The surface this binder covers is a largely nonpolar patch on a CheW-like domain-containing protein from Paracoccaceae. Valine-rich strands form its middle, with an alanine-rich stretch of helix alongside and loops around the edges. The binder is a 63-residue miniprotein with two helices. All structures and outcomes described here are computed, and none comes from a laboratory measurement.

Target sequence: MTLAASHQIVITFSIGPQRLAIPATDLREIIDPLPTTRVPGAGDFAPWVVNVRGAVLPLGDLRLPLGINDPNPAERPEDARRFLVLEAVIGGEPTTVAVMADIVHEVATIPSTSIEPLPATSMWPSEFVEGLFKGPEGEFVLIPDLSAIFSAMAQRAAVA

Starting binder sequence: NLEELEIILFALILRTMALGVAVIEARKAGSSELPRLKRMHARAKREYRYWSRKLKKEEAAQQ

The two are predicted to dock like this:
């Protein structure tokens, strides 16, 4: 989130029933799913491997770090799935990563003052959420902390 | 082969991320491990660059 800005421009997407948002300035591109490789012996929390035009990227499924349950996965159109290619600073280094999304919604402009920190008693893990805001239908939209998530994924996937 | 090179690069990406975090934490704590962690971090980055060039050569050779 940029200091001194009165509004934030975000891209919204969903993973299962949960809406999420990331700063549009972090988004490099939205692509169709590509073949992925799983590192042998990696646990469920580990990222996948994706090669985007010669660039090997970690691909994260945010369901596990965010505790997202999806009781009706078959209801989601397979052809709506996308990979979001993003910039994050991880371990002090600018890093390109990818995130799985079940559907990408739209670009939205939100007041910076509408973004609130996660309450300490919330059901979402606070170490992986940067903040939240309410969408137009009153739903909570999470802003994930991608740096924290991918750092945790990297620490738990060191088996290759 | 390409898949093996991708797995090597991916492992180096993960190692570099983890070492970068460790350097930041060691610096905050004033840990005596800081110089060793910085050397390990720099080595991981050099290895990434080496294997990245090998992947690009292998991809070009299969064109």
């Amino acid at each position: 989130m940029t200091l001194a800005a009165s509004h934030q421009i975000v891209i919204t997407f969903s993973i299962g029933p949960q809406r999420l948002a990331i700063p549009a300035t972090d988004l490099r591109e939205i692509i169709d799913p590509l073949p992925t490789t799983r590192v042998p012996g990696a646990g469920d929390f580990a990222p996948w491997v994706v090669n985007v035009r010669g660039a090997v990227l970690p691909l994260g499924d945010l369901r596990l770090p965010l505790g997202i349950n999806d009781p009706n996965p078959a209801e989601r159109p397979e052809d709506a799935r996308r990979f979001l290619v993003l910039e994050a600073v991880i371990g002090g280094e600018p890093t390109t990563v990818a995130v799985m999304a079940d559907i990408v919604h739209e670009v939205a402009t939100i007041p910076s003052t509408s973004i609130e920190p996660l309450p300490a008693t919330s059901m979402w893990p606070s170490e992986f959420v940067e903040g939240l805001f309410k969408g137009p239908e009153g739903e909570f939209v999470l802003i994930p902390d991608l740096s924290a998530i991918f750092s945790a994924m990297a620490q738990r996937a060191a088996v290759a | 082969n390409l898949e093996e090179l991708e797995i090597i690069l991916f492992a180096l990406i993960l190692r570099t991320m983890a070492l970068g975090v460790a350097v930041i934490e060691a610096r905050k704590a004033g840990s005596s491990e800081l110089p060793r962690l910085k050397r390990m971090h720099a080595r991981a980055k050099r290895e990434y660059r080496y294997w990245s060039r090998k992947l690009k050569k292998e991809e070009a050779a299969q064109q």

At the start, the binder's first helix lays L9, F10, I13, L14 and M17 across the patch, while K45 on its second helix forms a salt bridge with target E93. Each step changes the running best, the highest-ranked binder so far.

Step 1, L55F, ranks lower than the starting design. The leucine, on the second helix, only grazes target G54 and V56. Phenylalanine offers more surface, but the variant has no reliably predicted placement on the target, so contacts cannot explain the loss.

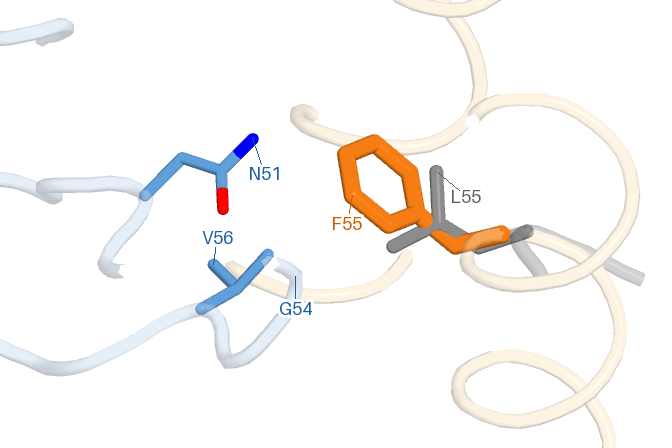
L55F is shown with the old side chain in gray, the new one in orange, and target N51, G54 and V56 in blue. Throughout, dashed lines are the polar contacts of just the one model drawn; the text goes by what most predictions agree on, which may be fewer bonds.

Step 2 makes L55D, also a predicted loss. Aspartate puts a charge where leucine lightly met target G54 and V56. Shedding water beside a valine may be costly for a carboxylate, though this complex is too uncertain to tell. The starting design remains the running best.

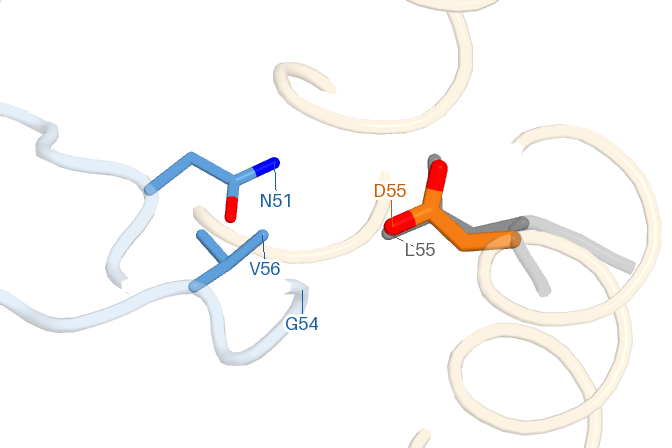
L55D is shown beside target N51, G54 and V56.

In step 3, E59W ranks far higher and becomes the running best. Near the end of the second helix, glutamate's hydrogen bond to target N51 gives way to tryptophan lying against target loop residues R53 and G54. Glycine leaves the backbone exposed and arginine often pairs well with aromatic rings, so a broad, flat indole plausibly suits this spot. Binder L55 also settles against target V56, and binder E6 gains a hydrogen bond to target T37.

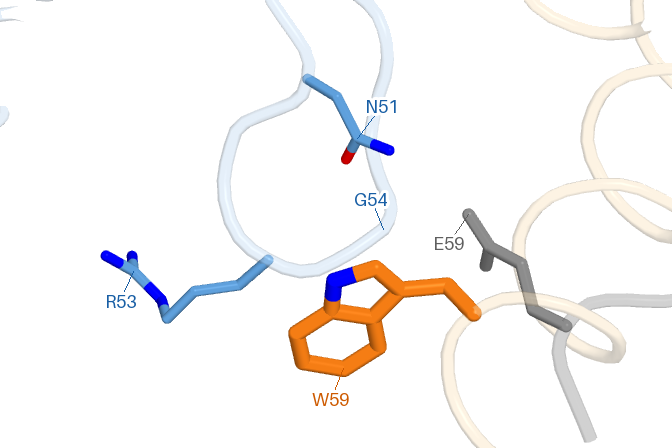
E59W appears with target N51, R53 and G54.

Step 4, L9R, is far inferior by the score. Leucine on the first helix rests on target V56, in a strand central to the patch. No dependable arrangement emerges with arginine, whose long, charged side chain is probably a poor partner for valine. Leucine stays.

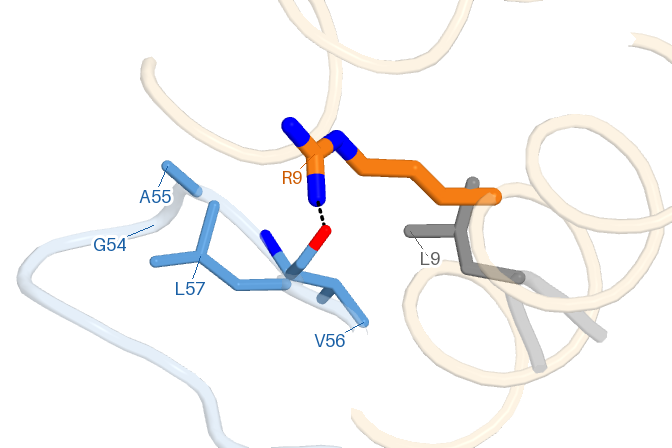
L9R is shown near target G54, A55, V56 and L57.

Step 5 brings E6M, a predicted gain. Glutamate, early in the first helix, made hydrogen bonds to target T37 and N51. Methionine touches both and also reaches target V49, V50 and V56. Covering those valines with a flexible, nonpolar chain seems worth more than the lost hydrogen bonds. The running best now carries E6M + E59W.

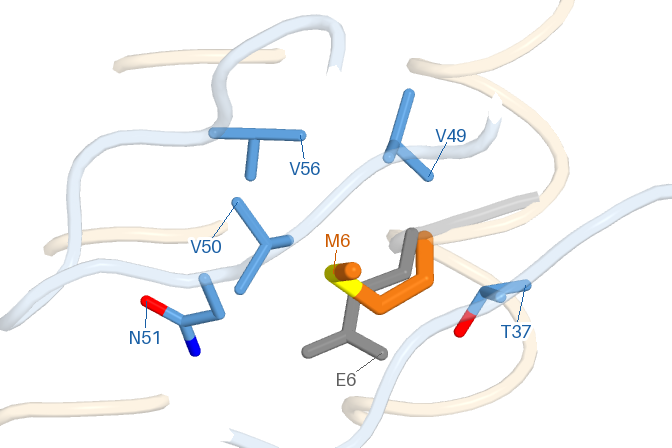
E6M sits among target T37, V49, V50, N51 and V56.

With L9W in step 6, the design ranks far lower. The largest side chain replaces the leucine on target V56, and the binder can no longer be placed with confidence. Tryptophan is hydrophobic too, so the likely trouble is size or shape.

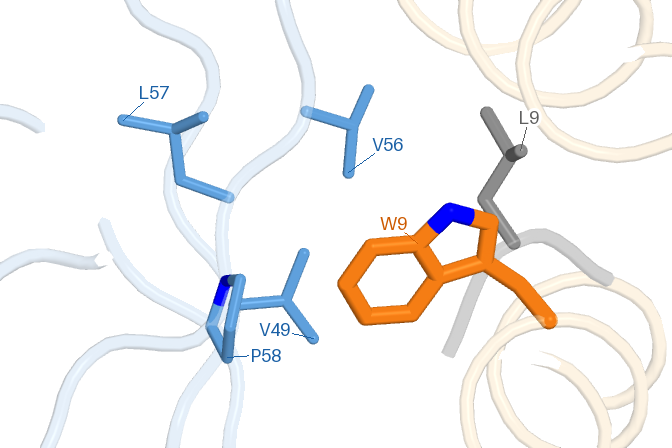
L9W is drawn with target V49, V56, L57 and P58.

Step 7 repeats L55F, now alongside E6M + E59W, and the ranking is essentially unchanged. Phenylalanine keeps leucine's contacts with target G54 and V56 and adds target N51, while binder M17 loses target P58. The change is not kept, but the contrast with step 1 shows that a substitution's effect can depend on the rest of the binder.

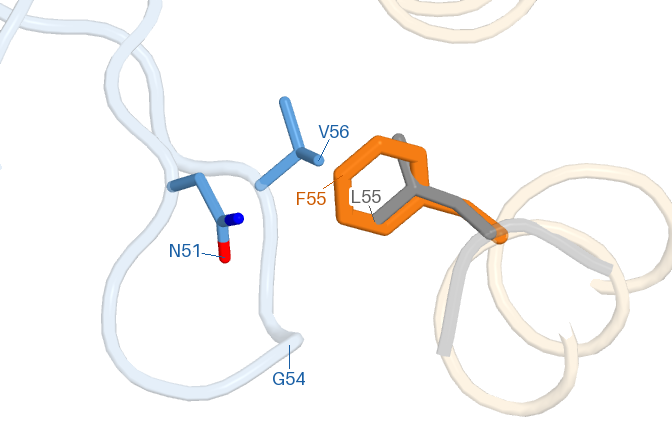
L55F appears next to target N51, G54 and V56.

Step 8, I13Y, gives a large predicted loss. Isoleucine, midway along the first helix, covers target V56 and P58. Tyrosine keeps P58 but trades V56 for target T95, and binder M6 and F10 lose some of their partners. The longer, polar-tipped ring may disturb how the whole helix sits.

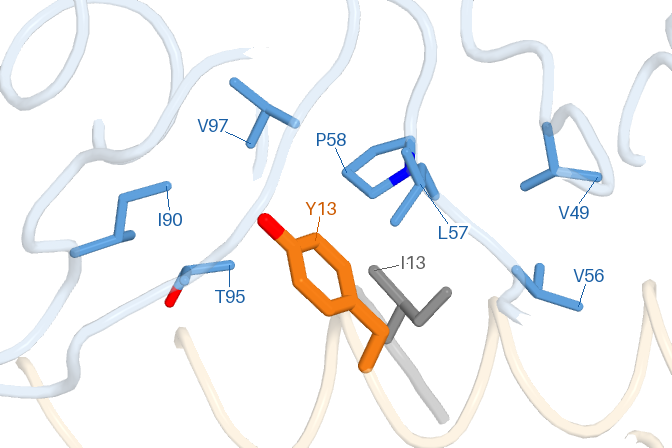
I13Y is shown amid target residues including V56, P58, I90 and T95.

L9F, in step 9, ranks far below the running best. Phenylalanine still touches target V56, and binder Y48 gains a hydrogen bond to that residue's backbone, but binder F10 loses target W48 and binder L55 loses target G54. These modest shifts do not fully explain so large a drop. Together with L9W, they suggest that aromatic rings fit this position poorly.

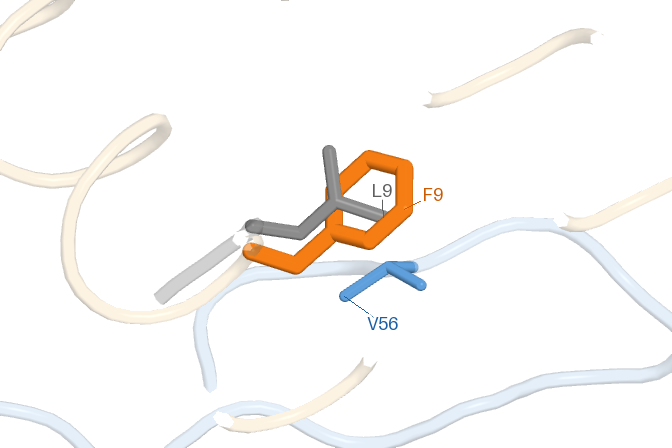
L9F is shown against target V56.

Step 10 makes F10G and comes out about level. The phenylalanine lay against target R38, V39, A42, W48 and V49, whereas glycine only brushes V39 and V49. Neighbours on the first helix appear to compensate: binder I7 meets target P40, and binder L14 reaches target V39 and A154. A side chain with many contacts can therefore be dispensable. The running best keeps F10.

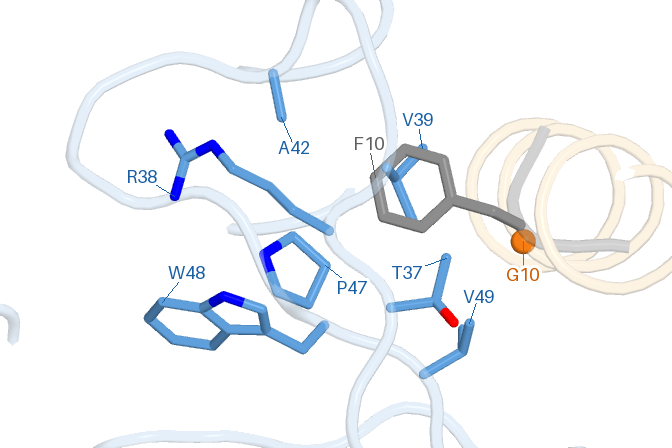
F10G is shown with target residues including R38, V39, A42, W48 and V49.

Step 11 combines L9P + Y48F + S52D and is inferior by the score. Proline retains little of leucine's contact with target V56 and tends to distort a helix. On the second helix, position 48 loses its faint contact with that valine, while the new aspartate brings a charge near target G54 and V56, where serine had no steady contact. Any of these changes could contribute, and none is kept.

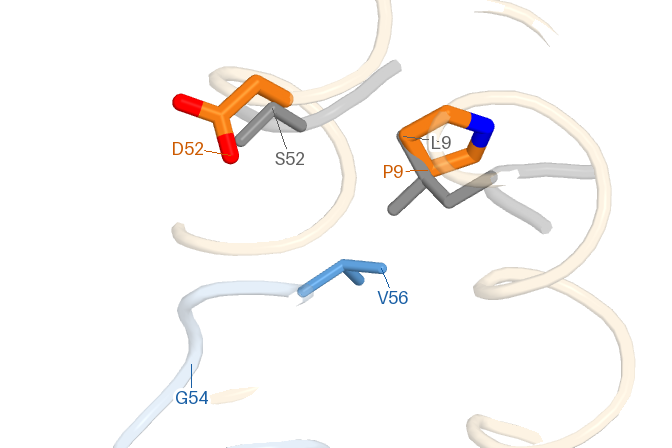
L9P + S52D is drawn with target G54 and V56.

In step 12, I13S ranks far lower. Serine keeps no lasting contact where isoleucine covered target V56 and P58, and binder M6 loses target T37, V49 and V56. A small polar residue probably leaves the centre of the patch unfilled, loosening the helix two turns away.

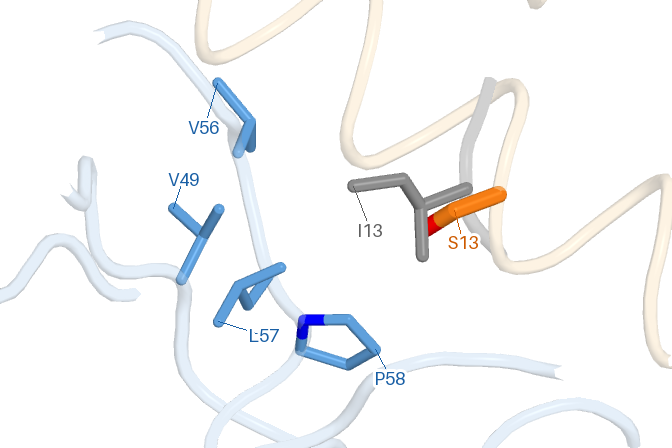
I13S appears with target V49, V56, L57 and P58.

Step 13, L14Y + G20P + I24V, is a large predicted loss. Leucine touched target P47 and A157; tyrosine forms a hydrogen bond to the backbone of target W48 and meets target V49, P58, M153, A154 and A157. Proline presses on target G91 and E93 where glycine only skimmed G91, and valine keeps isoleucine's contact with G91. However, the salt bridge between binder K45 and target E93 disappears. That loss, strain from proline in the first helix, or crowding by tyrosine may outweigh the added contacts, but their effects cannot be separated.

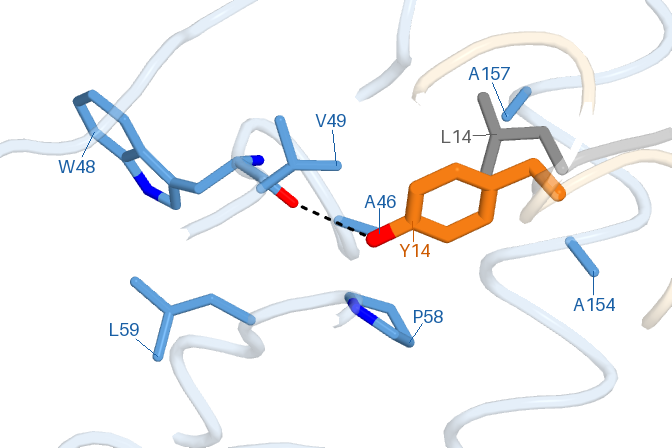
L14Y is shown among target residues including W48, V49, P58, A154 and A157.

L34A, in step 14, makes no appreciable difference to the ranking. Neither side chain at this second-helix position holds a contact with the target, which fits the neutral result. The running best is still E6M + E59W.

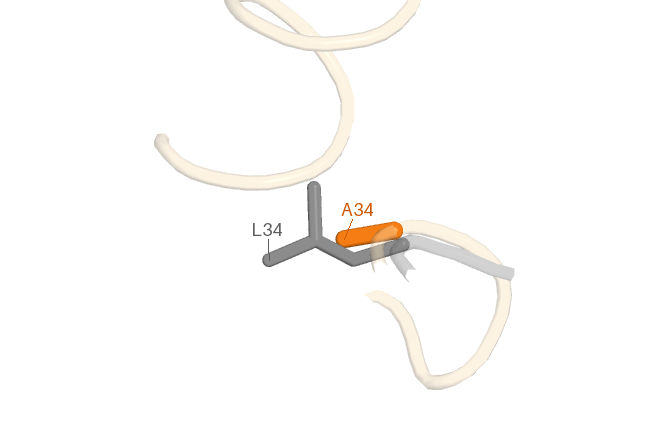
L34A is shown with no target residue near enough to draw.

Step 15 tries I13Q, which is far inferior by the score. Glutamine reaches target P58 but loses V56, and binder M6 again parts from target T37, V49 and V56. Tyrosine, serine and glutamine differ widely in size, yet each brings a polar group and gives up target V56. This points to a need for a compact, nonpolar fit.

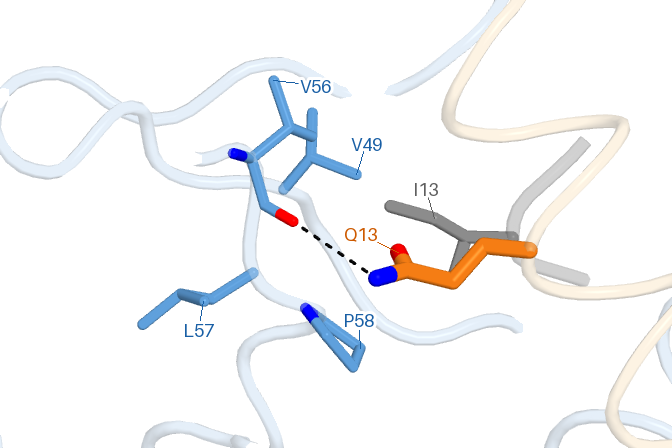
I13Q is drawn beside target V49, V56, L57 and P58.

Step 16 joins F10G + A11R + L55F and ranks higher, becoming the running best. Glycine again surrenders the ring's broad contacts, while binder I7 and L14 meet target P40 and V39, respectively. Arginine lightly touches those same loop residues, where alanine had no steady partner. Phenylalanine at position 55 adds target N51 to leucine's contacts with G54 and V56. Since F10G and L55F were each neutral on this background, the gain may come from arginine or from the combination; A11R is never tested alone.

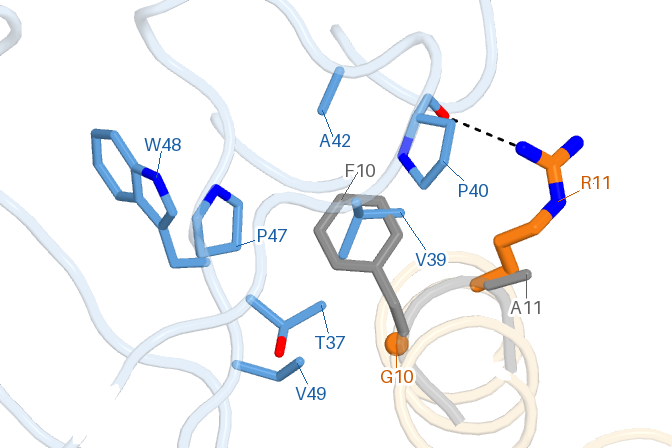
F10G + A11R is shown near target residues including V39, P40 and V49.

The best design overall carries E6M + F10G + A11R + L55F + E59W. It ranks far higher than the start, and its interface is predicted with confidence.

Final binder sequence: NLEELMIILGRLILRTMALGVAVIEARKAGSSELPRLKRMHARAKREYRYWSRKFKKEWAAQQ

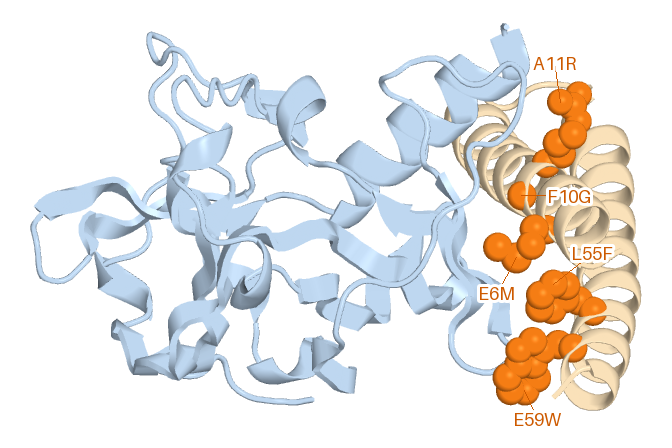
The whole final complex shows the target in pale blue, the binder in pale orange, and the side chains that differ from the start as orange spheres.

The predictions favor a binder that covers the target's strands around V56 and P58 with nonpolar, nonaromatic side chains: methionine at binder position 6, leucine at 9 and isoleucine at 13. Binder L14 and M17 extend this face to the target helix at A154, and binder K45 pairs with target E93, although no single change tests these three. On the second helix, tryptophan at 59 against target R53 and G54 gives the largest predicted gain. Phenylalanine at 55 is tolerated once M6 and W59 are present, and is favored together with glycine at 10 and arginine at 11, which face the target loop at V39 and P40.

The predictions argue against arginine or aromatic rings at binder position 9, polar side chains at 13 and, at least in the starting design, aspartate at 55. Proline within the first helix is also suspect, though it appears only alongside other changes. Added contacts do not by themselves raise the ranking, and the favored designs all preserve the close fit of binder L9 and I13 on target V56.